Student: The binder covers a surface of spore coat protein C, from the Bacillus cereus group, where a strand runs beside a helix.

The target sequence is MGNYFYDYYESDRTFKNNINRRDDYKFSSPICNFFKKLTSGDNIDTLIIGGKNHSVDAFVGFDENTGVITFVKDDGAVFIVGCDRLDAVIIDDRDC

The starting 94-residue minibinder is QNLLDELKEVLEKGDVSDVIIEEEVTLKEYEKKSVKIINIAMEHFNNIIMEQKPGGNFIIRGRRKKTGKDIAIEVILSEDGSIIEIYIYEIPSQ

Computed backbone of the complex, before any changes:
Amino acid sequence: MGNYFYDYYESDRTFKNNINRRDDYKFSSPICNFFKKLTSGDNIDTLIIGGKNHSVDAFVGFDENTGVITFVKDDGAVFIVGCDRLDAVIIDDRDC
Amino acid sequence: QNLLDELKEVLEKGDVSDVIIEEEVTLKEYEKKSVKIINIAMEHFNNIIMEQKPGGNFIIRGRRKKTGKDIAIEVILSEDGSIIEIYIYEIPSQ
């Protein structure tokens, strides 16, 4: 499913005139765009998905075509999630 | 660009109580500026929480390095997608 940046009430607004949203504009939310710029190894503390907290250690990579983000946990386990499923991201006091 | 400079100035020097910053934008400019706003916040805050909101809006919460106070930055795109608004305020102590 694509992300929509237009409207704060999802499809409910009469001002939904932004017809420049094309298929090549997928995964354009602020959080998705943030991960497009991250560097492998940058620390991420917690992901909130469906109201639940998921502890991770570091960002590994982001596939912009599929929207899939890969993280690594403290124990070396891999955690994989679509960027459009993130409700919130918690970043420790580290740079990035 | 002017909005980003103003945000930096507020976070470096200013009182953050009820600050409002506005700028006309295109959707493409909003997408670029939103990431830069997040990066600026990461430079000035510890313990950042970024929360995604409907309509491409988002909130960044964190502890301002300069003062140790908890601060929120709300970023809102207008209904017609032409204006970005940034609201900056202190989060009351609990």
């Amino acid at each position: 499913m694509g992300n929509y940046f237009y409207d704060y009430y999802e499809s409910d607004r009469t001002f939904k005139n932004n017809i420049n949203r094309r298929d090549d504009y997928k995964f354009s939310s602020p959080i998705c765009n943030f991960f497009k710029k991250l560097t492998s190894g940058d620390n991420i503390d917690t992901l909130i998905i469906g109201g639940k907290n998921h502890s991770v250690d570091a960002f590994v990579g982001f596939d912009e075509n599929t929207g899939v983000i890969t993280f690594v946990k403290d124990d070396g386990a891999v955690f994989i999630v679509g960027c459009d499923r993130l409700d919130a991201v918690i970043i420790d006091d580290r740079d990035c | 660009q002017n909005l980003l400079d103003e945000l930096k100035e507020v976070l470096e020097k200013g009182d953050v109580s009820d600050v409002i910053i506005e700028e006309e934008v295109t959707l493409k400019e909003y997408e670029k500026k939103s990431v830069k706003i997040i990066n600026i916040a990461m430079e000035h805050f510890n313990n950042i929480i970024m929360e995604q909101k409907p309509g491409g809006n988002f909130i960044i919460r964190g502890r301002r390095k300069k003062t140790g106070k908890d601060i929120a930055i709300e970023v809102i795109l207008s209904e017609d997608g032409s204006i970005i608004e940034i609201y900056i305020y202190e989060i009351p102590s609990q």

How do they meet?

Tutor: The binder's second strand pairs with the backbone of target D87, V89 and I91, while its second helix rests on target P30, N33, F34 and K37. All structures and outcomes here come from computation, and none from experiment.

Student: The first step changes binder I to L at position 48 and P to A at position 54. I48 makes a backbone hydrogen bond with target I91; P54 has no lasting contact. Would this variant be predicted to bind less well than the start?

Tutor: Yes, less well, and it cannot be placed reliably on the target. Leucine favors strands less than isoleucine does, and alanine is less rigid than proline, so either might unsettle the pairing strand.

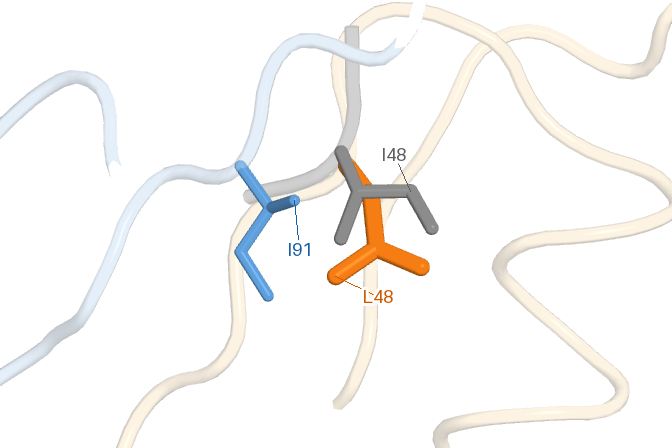
Binder I to L at position 48 is shown near target I91, with the old side chain gray, the new one orange and the target blue. Here and below, any dashes link polar atoms that lie close in one sampled model; the discussion ignores those that don't recur across predictions.

Student: From the start again, take M to F at position 42 and N to Y at position 47. M42 rests on target F34; N47 grazes target I91, D92 and D93. Is affinity gained or lost?

Tutor: Predicted affinity falls sharply, and no dependable arrangement emerges. One or both aromatic rings may fit poorly here.

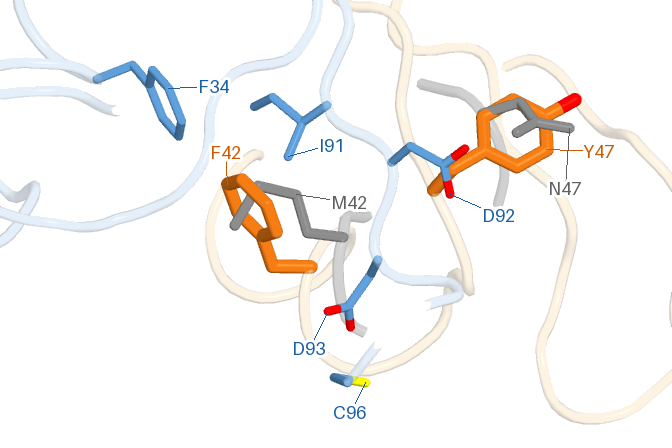
Binder M to F at position 42 and N to Y at position 47 appear with target F34, I91, D92 and D93.

Student: Next come S to I at position 34, which touches target P30, and N to Q at position 47, which grazes the target strand's end. Do they impair binding?

Tutor: No, they improve predicted binding, giving a new running best. Binder I34 still meets target P30, while Q47 lies against target I90 and D92 and hydrogen bonds to D92. The binder shifts: its N46 gains a backbone bond with target D93, though its Q52 leaves target I31. Isoleucine may suit the nonpolar proline ring, and glutamine reaches farther, but their contributions cannot be separated.

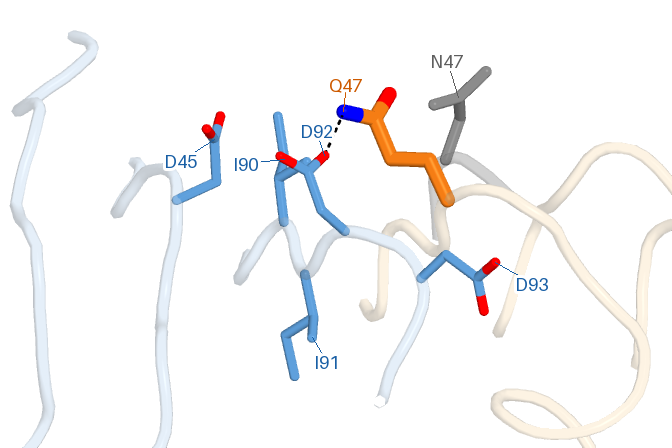
Binder N to Q at position 47 appears with target I90 and D92, the old binder overlaid on the new pose.

Student: Consider Q to Y at position 47, I to H at position 76 and I to R at binder position 91. Only Q47 holds the target, at I90 and D92. Is this a better or a worse binder?

Tutor: A worse one, by prediction. Binder Y47 only brushes target I91 and D93. Losing the hydrogen bond is a plausible cause, though the other mutations could affect the fold.

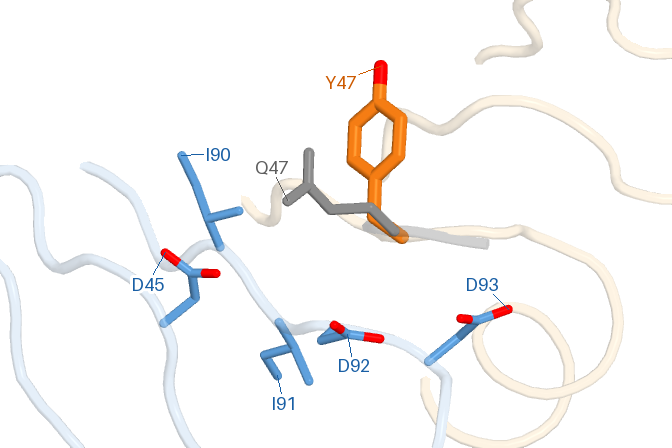
Binder Q to Y at position 47 appears with target I90, I91, D92 and D93.

Student: Now Q to L at position 52 and R to S at position 61. Q52 touches target P30 and pairs with target D87; R61 has no stable contact. Would predicted binding weaken?

Tutor: Yes, greatly, and the binder's placement becomes uncertain. Position 52 may need a polar side chain, or R61 may support the binder's sheet.

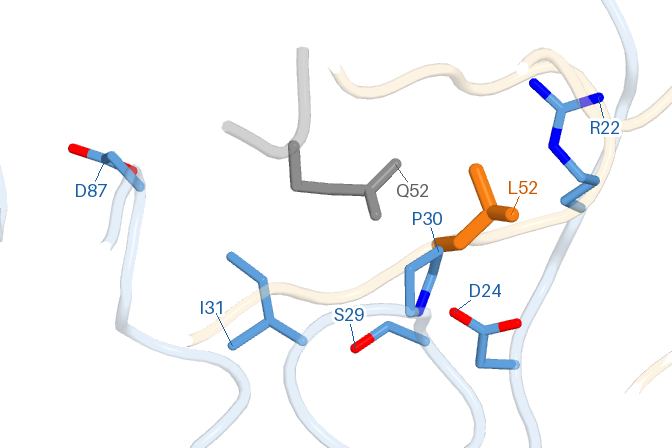
Binder Q to L at position 52, overlaid on the earlier pose, appears with target S29, P30, I31 and D87.

Student: With G to Q at position 56 and Y to K at position 89, neither original binder residue steadily touches the target. Does affinity rise or fall?

Tutor: It is predicted to fall steeply, with no reliable docking. The contacts do not explain this.

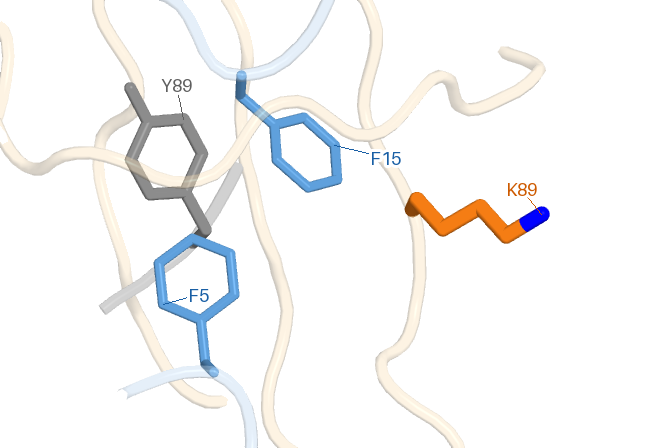
Binder Y to K at position 89, overlaid on the earlier pose, appears with target F5 and F15.

Student: Take E to K at position 31, F to I at position 58 and I to L at position 76. E31 skims target S28 and N33, F58 rests on target P30, and I76 has no steady partner. Is binding impaired?

Tutor: Yes, modelled binding is impaired. The binder sits differently, and none of the new residues holds the target. Losing the aromatic ring against proline may contribute, as may the charge reversal.

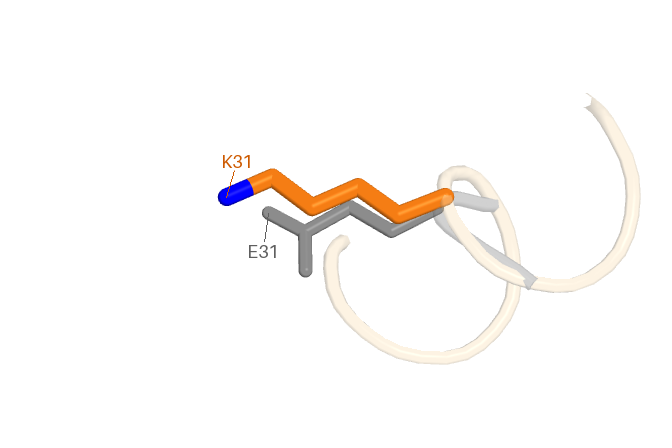
Binder E to K at position 31 is shown with the old binder overlaid on the new pose and no target residue near enough to draw.

Student: What about I to Y at position 59 and E to Y at position 90, binder sites without lasting target contact? Better or worse?

Tutor: A worse predicted binder. It shifts, but neither tyrosine engages the target, so the contacts leave the cause open.

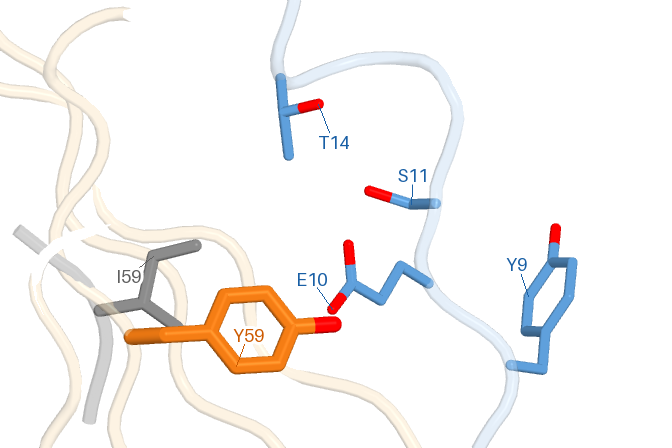
Binder I to Y at position 59 appears with target Y9, E10, S11 and T14.

Student: In the binder's second helix, take I to M at position 38 and N to E at position 39. I38 presses on target F34, which N39 grazes. Would this bind less well?

Tutor: No, it is predicted to bind far better and becomes the running best. M38 stays on target F34, while E39 has no steady contact. As the binder shifts, its M50 reaches target P30, and its Q52 hydrogen bonds to target S29 and the I31 backbone, though some packing on target N33 and D92 goes. Flexible methionine may let the surfaces settle together, but E39 could also contribute.

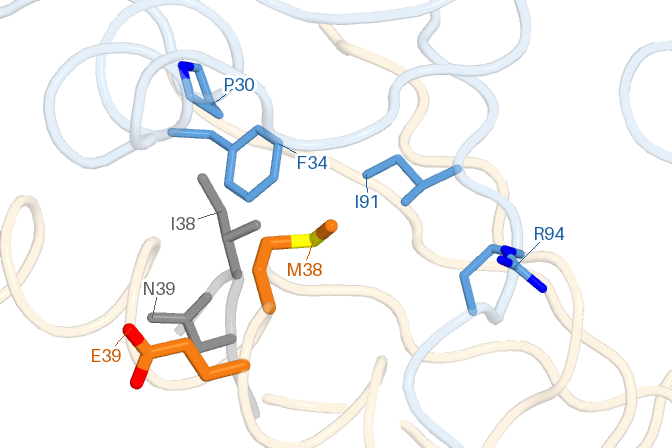
Binder I to M at position 38 and N to E at position 39 appear with target P30, F34, I91 and R94.

Student: Then come Q to R at position 47, I to V at position 48 and G to L at position 56. Q47 touches target I90 and bonds to D92, I48 pairs with and leans on target I91, and G56 skims target F27 and P30. Is affinity gained or lost?

Tutor: Predicted affinity is gained, making this the running best. R47 keeps target I90 and forms a salt bridge with D92, which may outweigh repulsion from nearby target R94. V48 keeps only the backbone bond, L56 brushes target I19 and S28 through P30, and Q52 loses its bond to target S29. No single mutation can take the credit.

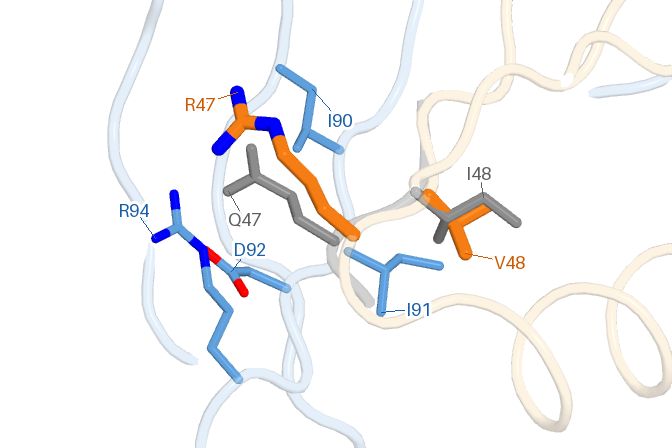
Binder Q to R at position 47 and I to V at position 48 appear with target I90, I91, D92 and R94, the old binder overlaid on the new pose.

Student: Now M to L at position 42 and Q to P at position 52. M42 touches target F34 and I91; Q52 touches target P30 and I31 and pairs with D87. Does binding suffer?

Tutor: Yes, predicted binding suffers. L42 keeps only target I91, P52 keeps only target I31, and binder E51 leaves target A88. Proline lacks a backbone amide hydrogen and fits strands poorly, which probably disrupts the pairing.

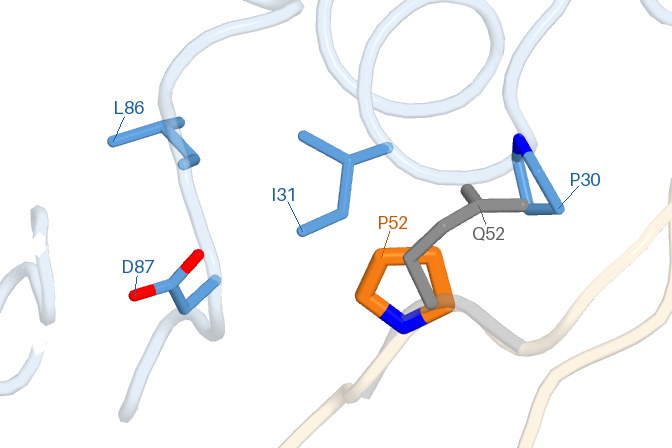
Binder Q to P at position 52 appears with target P30, I31 and D87, the old binder overlaid on the new pose.

Student: Consider E to L at position 31 and M to I at position 50. E31 meets target N33; M50 spans target P30, I31 and F34 and pairs with V89. A better or a worse binder?

Tutor: Worse, as computed. Binder L31 moves to target Y25 and S28. I50 keeps target F34 and the pairing and adds I91, but loses P30 and I31. Shorter, branched isoleucine probably lacks methionine's reach, though both mutations may matter.

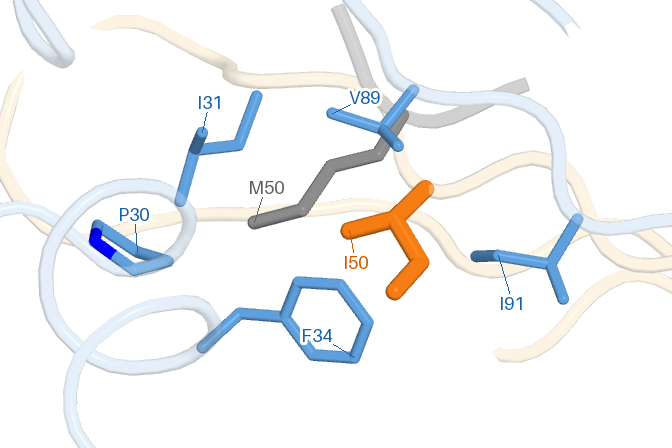
Binder M to I at position 50 appears with target P30, I31, F34, V89 and I91.

Student: Suppose E to L at position 31 comes with E to K at position 79. E31 meets target N33, and E79 grazes target I19. Would this bind less well than the running best?

Tutor: Yes, far less well in the prediction. L31 touches target S28, and K79 has no lasting contact. Both mutations make the binder less negative, which might matter, but the contacts hardly explain so large a drop.

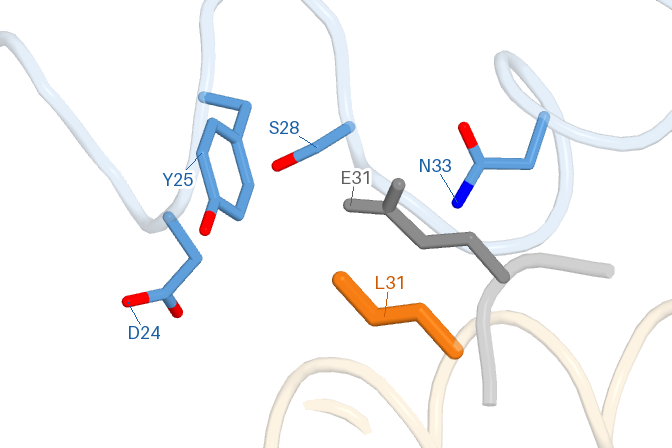
Binder E to L at position 31 appears with target Y25, S28 and N33.

Student: Take D to S at position 18, Q to P at position 52 and S to T at position 82. Only Q52 holds the target, at P30, I31 and D87. Does affinity rise or fall?

Tutor: Computed affinity falls a long way. P52 again keeps target I31 but loses P30 and the D87 pairing. The repetition points to proline, though the contacts do not explain why this loss is larger.

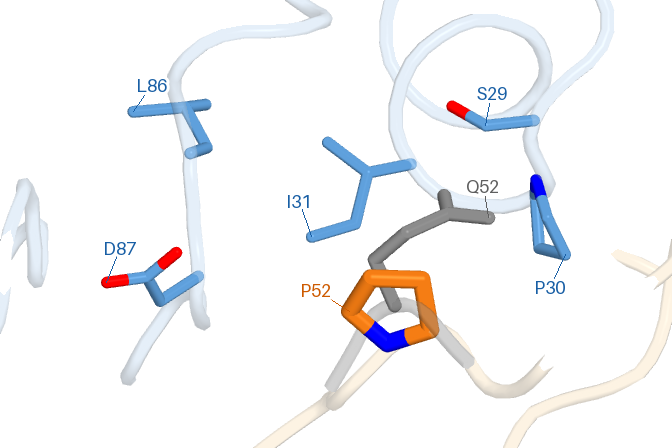
Binder Q to P at position 52 appears with target P30, I31, L86 and D87.

Student: Next are M to L at position 42, which rests on target F34 and I91, and R to K at position 61, which has no stable contact. Do they impair binding?

Tutor: No, predicted binding stays about the same, and the running best is unchanged. L42 keeps target I91 but not F34, and binder N46 loses its bond to target D93. Leucine seems tolerable, which further implicates proline in their earlier combination.

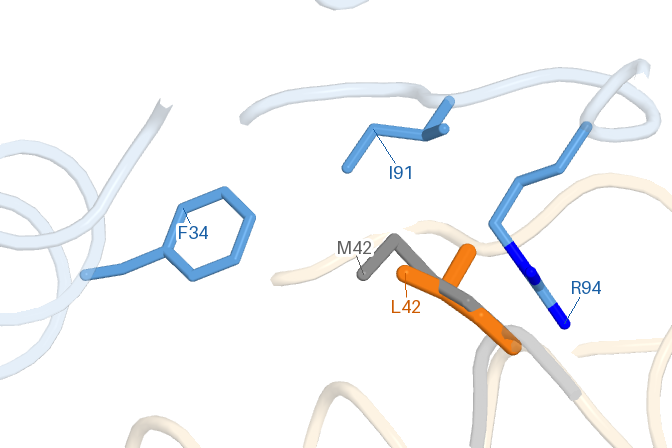
Binder M to L at position 42 appears with target F34, I91 and R94.

Student: What of H to Y at position 44 and M to I at position 50? H44 has no steady partner; M50 covers target P30, I31 and F34 and pairs with V89. Better or worse?

Tutor: A worse binder is predicted. Y44 stays off the target, and I50 again trades target P30 and I31 for I91, suggesting that reach matters.

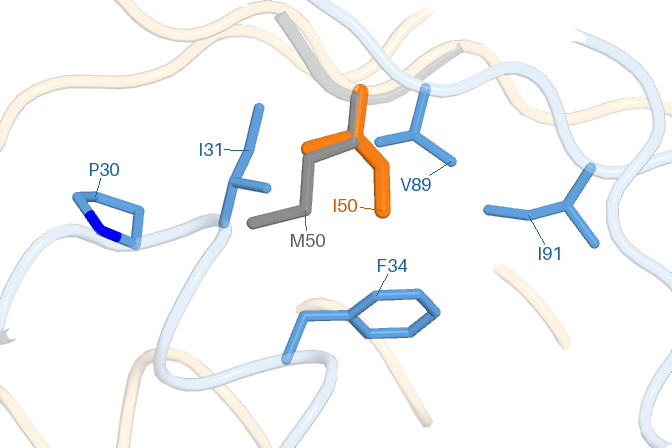
Binder M to I at position 50 is shown beside target P30, I31, F34 and I91.

Student: And K to E at position 32, which lacks a lasting contact, with M to I at position 50, on that same target patch? Would binding weaken?

Tutor: Yes, it is expected to weaken. E32 finds no steady partner, I50 makes the same trade, and binder M42 leaves target I91. Isoleucine here loses with three different companions, making it the likely cause.

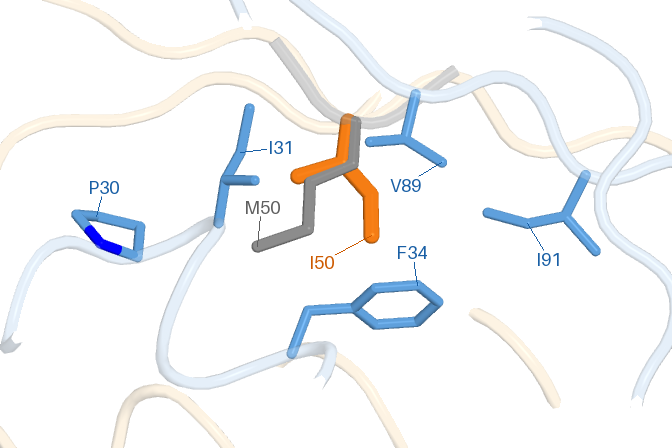
Binder M to I at position 50 is drawn among target P30, I31, F34, V89 and I91.

Student: Which design is best overall?

Tutor: The one from the tenth step, predicted to bind far better than the start, with a confidently modelled interface. It carries I34, M38, E39, R47, V48 and L56.

Its sequence is QNLLDELKEVLEKGDVSDVIIEEEVTLKEYEKKIVKIMEIAMEHFNRVIMEQKPGLNFIIRGRRKKTGKDIAIEVILSEDGSIIEIYIYEIPSQ

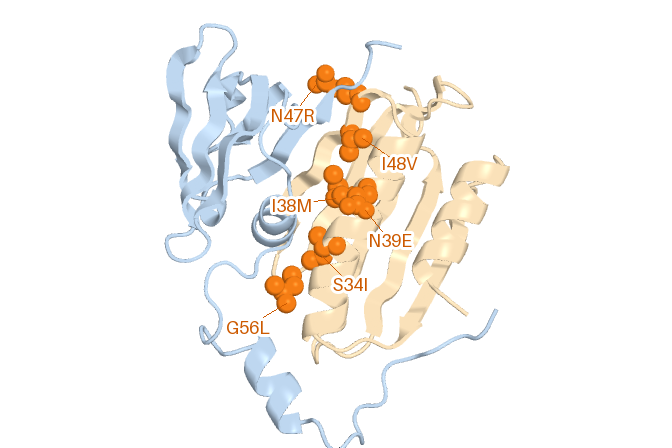
The whole final complex shows the target in pale blue and the binder in pale orange, with side chains that differ from the start as orange spheres.

Student: What does this target want from a binder?

Tutor: The predictions favor a continuous paired strand, with binder N46, V48, M50 and Q52 bonding to the backbone of target D93, I91, V89 and D87. Alongside it, they favor nonpolar cover for target P30, I31 and F34: flexible methionines at binder positions 38 and 50, isoleucine at 34, phenylalanine at 58, and methionine or leucine at 42. At the target strand's acidic end, they favor long polar or positive side chains, with binder R47 and K65 forming salt bridges to target D92 and D93.

Because the mutations come in groups, each preference is an inference. On the binder, the predictions argue against proline or leucine at 52, isoleucine at 50, aromatic rings at 42 or 47, and replacing E31 with leucine or lysine. They also discourage treating positions without target contacts as free to change.